Designing a minibinder for a helix-turn-helix protein

A single aspartate supplies the only negative charge in a target site made largely of small and hydrophobic residues. The target is a helix-turn-helix domain-containing protein from Burkholderiaceae, possibly just one domain of it, and the binder has 71 residues. All structures and binding effects here are computed, not measured.

Target sequence: MPVVTAARALFAHNVRHHRTRLGVSQVALAHAAGLGRNVVPNIELRASNVRLDTVNRLAVALDIDPCILLAPPTERYSVGYSERALDEVVSLNLRTLRSRLGMSQEQTAVAAGLVRNYVYKIESRNVAAITLDTLDALASALQVECWQLLV

Starting binder: MSLEEQLIEKVEKYVGDPEKLMEALEEGAKVMMKHGMKETLQAVLLQATRKARGNPELQDQIVALIRKISQ

In silico complex, binder last:
Amino acid sequence: MPVVTAARALFAHNVRHHRTRLGVSQVALAHAAGLGRNVVPNIELRASNVRLDTVNRLAVALDIDPCILLAPPTERYSVGYSERALDEVVSLNLRTLRSRLGMSQEQTAVAAGLVRNYVYKIESRNVAAITLDTLDALASALQVECWQLLV
Amino acid sequence: MSLEEQLIEKVEKYVGDPEKLMEALEEGAKVMMKHGMKETLQAVLLQATRKARGNPELQDQIVALIRKISQ
């Protein structure tokens, strides 16, 4: 039985919630987001470790802030358009949050179970594809929720 | 030009005219549903909803159409 990260569970729930509220099929949402036809079904089954680029495409298609897709259902956010590069947003928040905790890049990567130079690569913009599982691991290491890394 | 592309063009053309936009969407929906293009139609309607940002009444009308065709 694979362990489903909090990021995957929240993402699956929120995508299903917002999609069904609009009455849109999984295939239709994937099409609107420019994604393959199986992408949304796999996300809603918690079977996909998607990149943040995919999170952003779905947020745009649903016309909501990407933070909403990774937030607990009770959080309130303004509906809006996201033009941010989420990998860059995470990089900036990562630097801020780990500095507040007195953690080096290497200490943060180790605490997240990532290779030692991973945080360095993120903060120097050498990492193109942060995934949900990586986001979850970083959030846990920094003692925050995943959505807080996307603000 | 595909039915999807034709309807998208009408969305772009009529985004500033809610009455004409809804007429185009409803007519396009009838044609696309007749051709079995339900999922493609829903995708176009989602795009139209996003283009109607700033007009909540129009957005509600488009969402109502999405829900109608989903039944």

Mutations are always in the binder. Each mutant is made from, and compared with, the best design so far, called the reference.

Mutant 1 changes Thr40 to Lys and Ala43 to Leu in helix 3, and Arg53 to His in the following loop. Thr40 grazes target His31, Ala43 rests against target His31 and Ala32, and Arg53 forms a salt bridge with target Asp63 while leaning on Tyr81. Is the predicted effect beneficial, detrimental or neutral?

Result: Strongly detrimental. No reliable complex emerges, and the blame cannot be divided among the mutations.

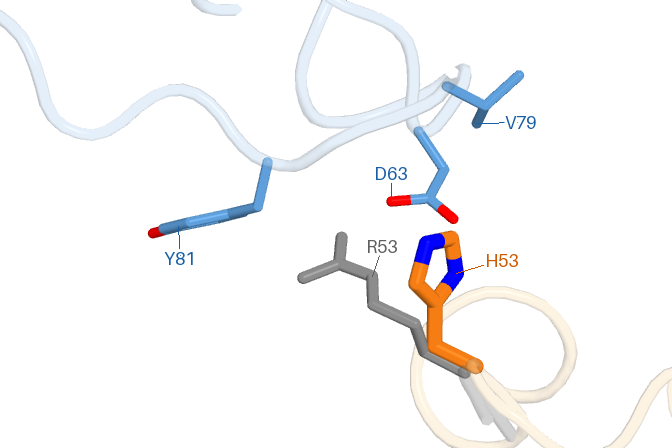
Arg53 to His overlaid near target Asp63, Val79 and Tyr81, with the old side chain gray, the new one orange and target residues blue. Dashes in these pictures mark polar contacts in a single prediction; the description keeps to bonds found in a majority of the models.

Mutant 2 changes only Arg53 to Met, replacing the partner of target Asp63 and Tyr81. Does predicted binding survive intact?

Result: No, it weakens greatly, and the binder's placement becomes uncertain. Methionine is long but uncharged, which suggests that the salt bridge matters.

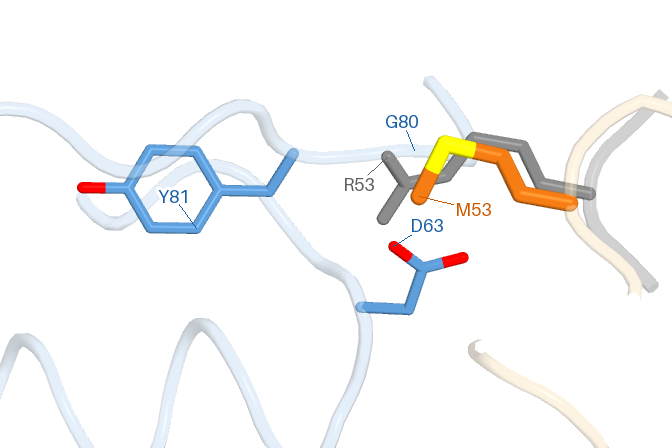
Arg53 to Met beside target Asp63, Gly80 and Tyr81.

Mutant 3 changes Ser70 to Glu in helix 4, where serine hydrogen-bonds to the backbone of target Gly23. Which way does computed binding move?

Result: Downward, with no dependable arrangement of the chains. Glutamate is probably too long here, and it cannot donate a hydrogen bond to a backbone carbonyl.

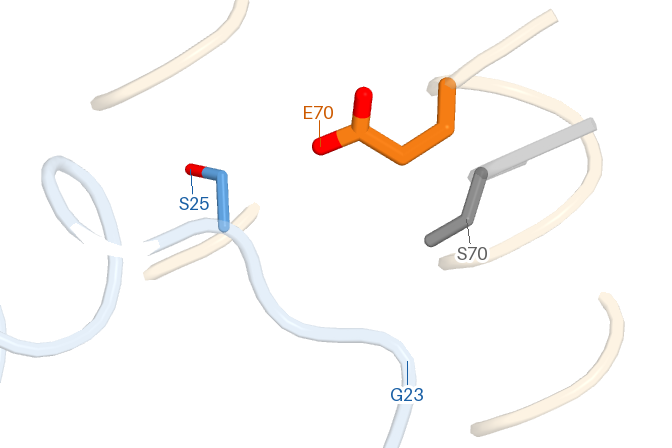
Ser70 to Glu beside target Gly23 and Ser25.

Mutant 4 combines Lys13 to Glu, Arg50 to Asn and Arg53 to Ser. Lys13 in helix 1 has no lasting target contact, Arg50 in helix 3 lies against target Val60 and Asp63, and Arg53 pairs with that aspartate. How does modelled engagement change?

Result: It weakens sharply, leaving no trustworthy pose. Removing both positive charges near target Asp63 is a plausible cause.

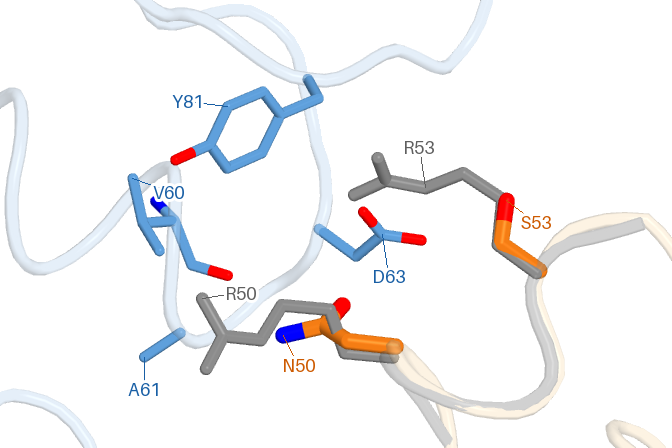
Arg50 to Asn and Arg53 to Ser overlaid near target Val60, Ala61, Asp63 and Tyr81.

Mutant 5 carries Ala43 to Thr, Arg53 to Ile and Ser70 to His, at positions touching target His31, Asp63 and Gly23, respectively. Which label fits the prediction: beneficial, detrimental or neutral?

Result: Highly detrimental, with no convincing complex. Losing the salt bridge may suffice, though the two enlarged side chains could also crowd the target.

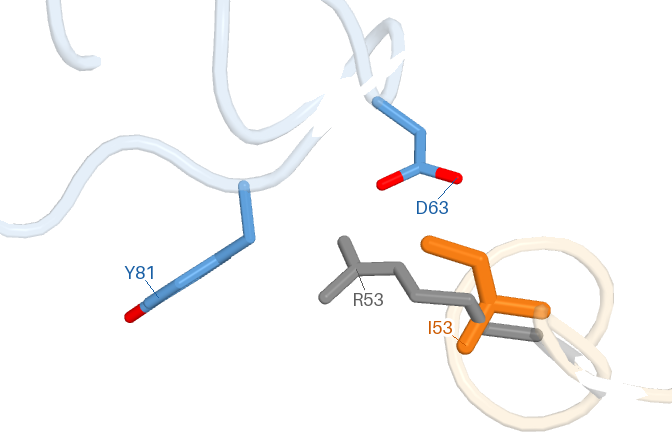
Arg53 to Ile overlaid near target Asp63 and Tyr81.

Mutant 6 changes Arg50 to Val, shortening the side chain that lies against target Val60 and Asp63. Is binding expected to survive intact?

Result: Yes, and it improves greatly, so this becomes the reference. Val50 packs against target Ala61, binder Gln47 now meets target Ala32, and binder Gln59 hydrogen-bonds to target Asp63. A compact hydrophobic residue probably suits this nonpolar patch and lets neighbouring side chains settle.

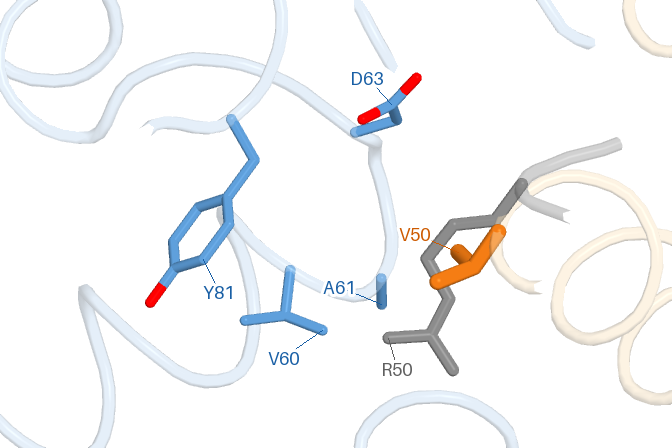
Arg50 to Val beside target Val60, Ala61, Asp63 and Tyr81.

Mutant 7 alters helix 3 with Gln42 to Leu, Gln47 to Phe and Val50 to Trp. Gln42 hydrogen-bonds to the target backbone at Gly23 and Ser25, while the others touch target Ala32 and Ala61. In which direction does predicted binding go?

Result: Steeply downward, and the binder cannot be placed reliably. Leucine cannot make glutamine's hydrogen bonds, and the aromatic rings may lack room.

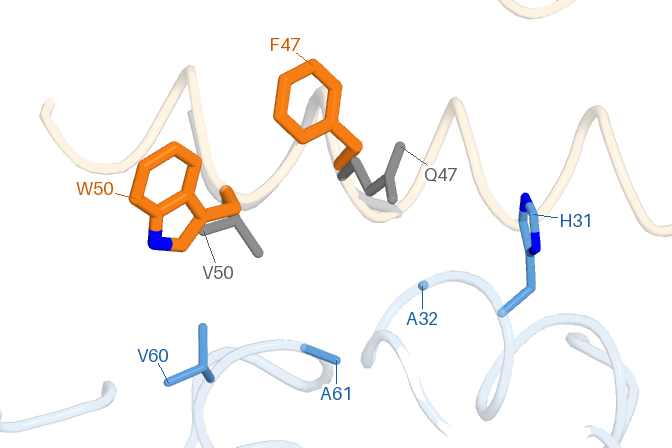
Val50 to Trp and Gln47 to Phe overlaid near target His31, Ala32, Val60 and Ala61.

Mutant 8 changes Arg67 to Gln in helix 4, where arginine hydrogen-bonds to the backbone of target Arg21. What happens to computed engagement?

Result: It stays about the same, and the reference keeps Arg67. Glutamine bonds to the same backbone, so the charge appears dispensable.

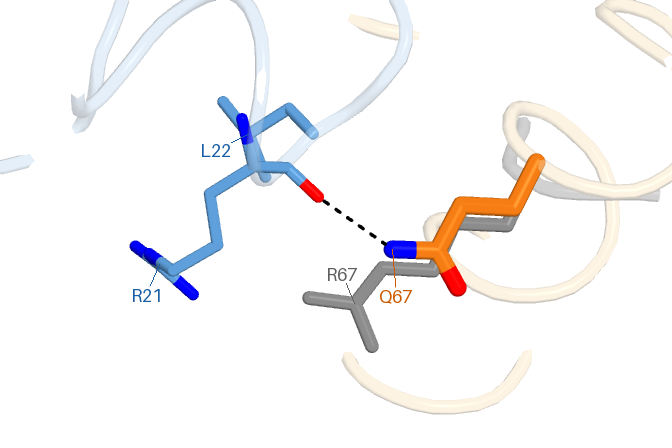
Arg67 to Gln beside target Arg21 and Leu22.

Mutant 9 changes Arg53 to Phe. In this reference, the arginine pairs with target Asp63, touches target Tyr81 and hydrogen-bonds to its backbone. Is this predicted to be beneficial, detrimental or neutral?

Result: Severely detrimental, with no well-defined docking. A ring might pack against tyrosine, but apparently cannot replace arginine's polar interactions.

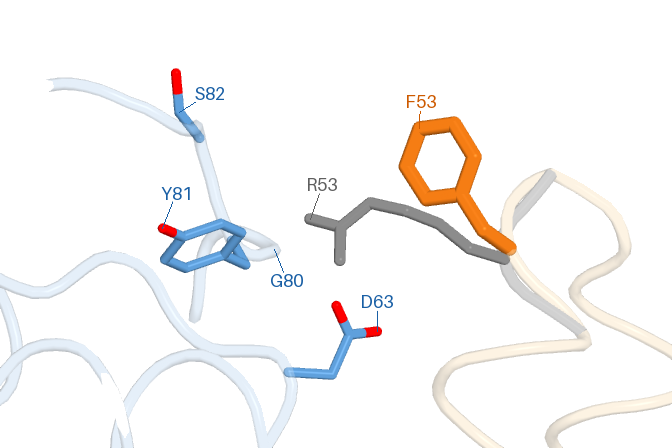
Arg53 to Phe overlaid near target Asp63, Gly80, Tyr81 and Ser82.

Mutant 10 joins Gln42 to Leu, Val50 to Trp and Arg53 to Trp. The original residues meet the target's Gly23 loop, Ala61 and Asp63, respectively. Does modelled binding hold up?

Result: No, it falls sharply and the pose is unresolved. Lost polar contacts and added bulk could both contribute.

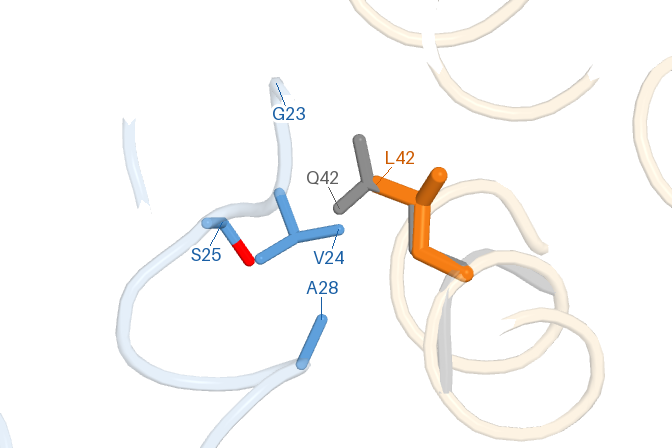
Gln42 to Leu overlaid near target Gly23, Val24, Ser25 and Ala28.

Mutant 11 has Val50 to Gln, Ala64 to Ser and Ser70 to Arg. Val50 touches target Ala61, Ala64 in helix 4 has no stable target partner, and Ser70 bonds to target Gly23. Where does predicted binding move?

Result: Downward, and the binder docks differently. Gln50 hydrogen-bonds to target Gln148, and Arg70 to target Arg84, Asn93 and Val151, while Ser64 stays unengaged. The longer polar side chains may fit the original site poorly.

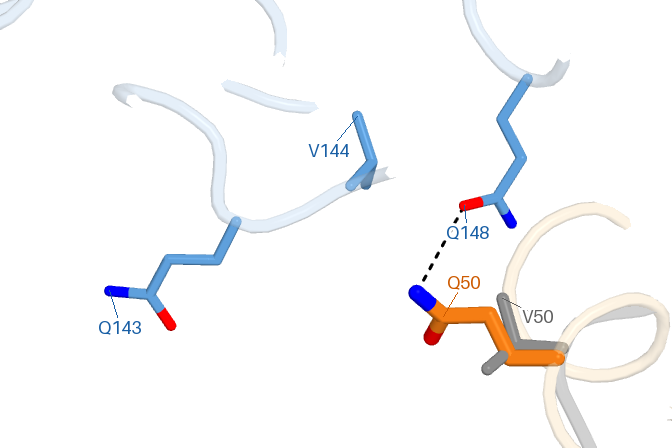
Val50 to Gln overlaid near target Gln143, Val144 and Gln148.

Mutant 12 introduces Glu39 to Pro, Gln42 to Asn and Arg67 to Tyr. Glu39 in helix 3 touches target Val27, while Gln42 and Arg67 bond to the target backbone. How is engagement expected to change?

Result: It weakens greatly, with no credible complex. Proline may disturb the helix and asparagine may fall short of the backbone, but no mutation is tested alone.

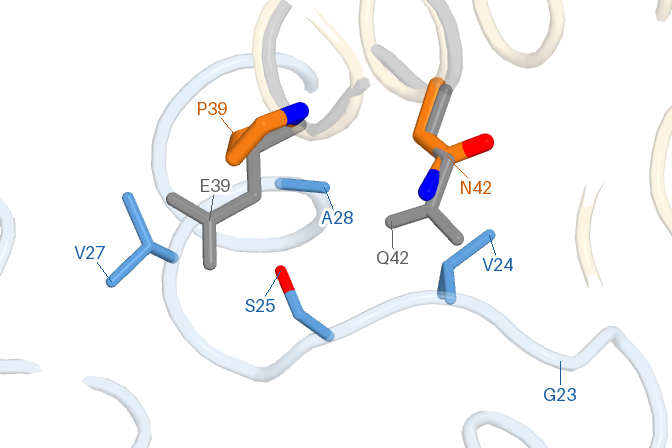
Gln42 to Asn and Glu39 to Pro overlaid near target Gly23, Ser25 and Val27.

Mutant 13 changes Ala43 to Met, where alanine nestles against target Ala28, His31 and Ala32. Is the computed effect beneficial, detrimental or neutral?

Result: Detrimental. The binder relocates, with Met43 against target Thr96. The original close fit probably leaves space for little more than a methyl group.

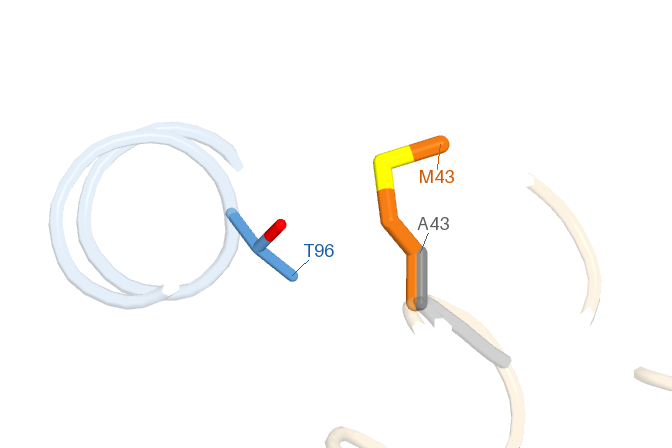
Ala43 to Met overlaid near target Thr96.

Mutant 14 combines Ile8 to Met in helix 1, His35 to Asn in helix 2 and Glu39 to Asp. Only Glu39 consistently touches the target, at Val27. Does predicted binding come through intact?

Result: Yes, and it improves, so all three mutations enter the reference. Asp39 still touches target Val27 and adds a hydrogen bond to target Ser25, while binder Leu46 gains contact with target Val24. The shorter acid may be better placed, though Met8 and Asn35, still without steady target contacts, could help indirectly.

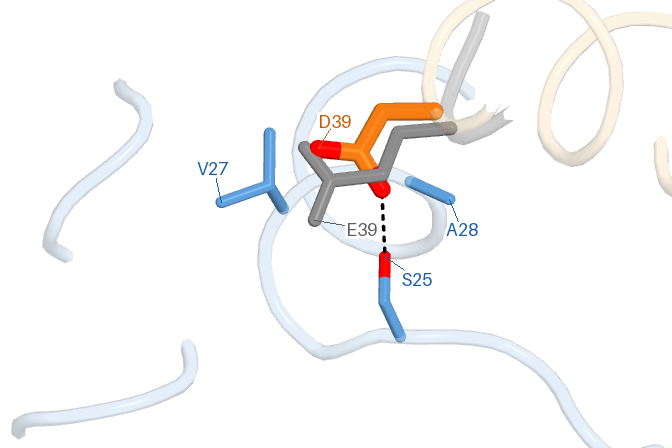
Glu39 to Asp beside target Ser25, Val27 and Ala28.

Mutant 15 carries Val15 to Lys, Arg53 to Ser and Ser70 to Asn. Val15, in a loop, has no regular target partner, whereas the others hold target Asp63 and Gly23. Which way does modelled binding shift?

Result: Far downward. The pose changes, and none of the new residues keeps a target contact. The missing salt bridge is again a likely contributor.

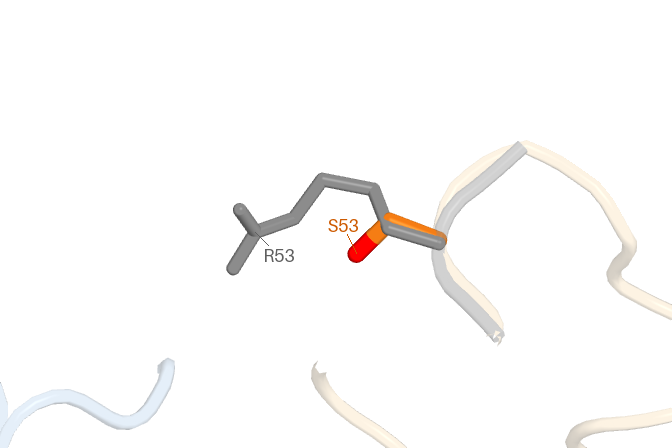
Arg53 to Ser in overlay, with no target residue near enough to draw.

Mutant 16 changes Leu46 to Tyr in helix 3, where leucine sits among target Val24, Ala32 and Ala61. What does this do to predicted engagement?

Result: It weakens engagement greatly. In a different pose, Tyr46 meets target Ile68, Ala71, Pro72 and Trp147. Tyrosine is probably too large or too polar for leucine's niche.

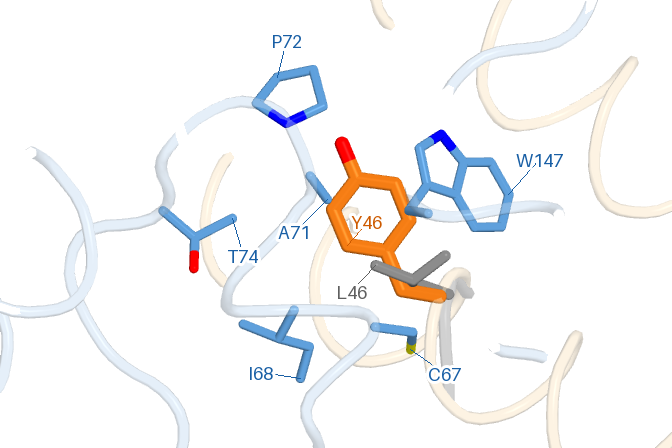
Leu46 to Tyr overlaid near target Ile68, Ala71, Pro72 and Trp147.

Mutant 17 has Glu4 to Thr, Gln42 to Glu and Gln47 to Glu. Glu4 in helix 1 hydrogen-bonds to target His31, Gln42 bonds to target Gly23 and Ser25, and Gln47 touches target Ala32. Is the expected effect beneficial, detrimental or neutral?

Result: Strongly detrimental, with no reliable placement. Trading amides for acids removes hydrogen-bond donors and may bury charge, and losing Glu4 could add to the cost.

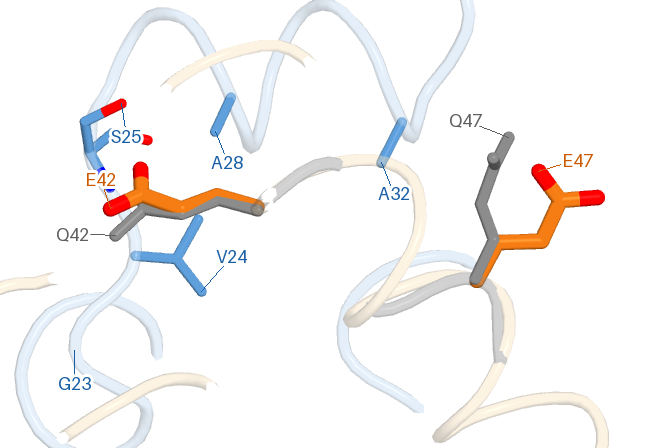
Gln42 to Glu and Gln47 to Glu overlaid near target Gly23, Ser25, Ala28 and Ala32.

The best design is mutant 14, predicted to bind far better than the start, with a confidently modelled interface. It carries Ile8 to Met, His35 to Asn, Glu39 to Asp and Arg50 to Val.

Final binder: MSLEEQLMEKVEKYVGDPEKLMEALEEGAKVMMKNGMKDTLQAVLLQATVKARGNPELQDQIVALIRKISQ

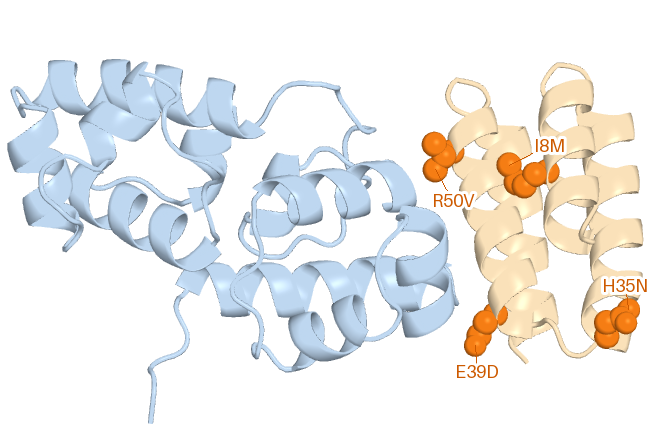
The final complex, with the target pale blue, the binder pale orange and side chains that differ from the start as orange spheres.

Against this target, the predictions favor a compact hydrophobic face on binder helix 3: alanine at 43, leucine at 46 and valine at 50, covering target Val24, Ala28, Ala32 and Ala61. They also favor Arg53 opposite target Asp63, since every mutant lacking it fares far worse, including two single substitutions.

Around that face, the favored binder offers hydrogen bonds from Gln42 and Ser70 to the backbone of the target's Gly23 loop, and from Asp39 to target Ser25, although positions 39 and 42 are tested only in combinations. Binder Glu4 and Gln59 add bonds to target His31 and Asp63, and either arginine or glutamine serves at binder position 67. The predictions argue against extra bulk at 43 or 46, long side chains at 50 or 70, and losing the charge at 53.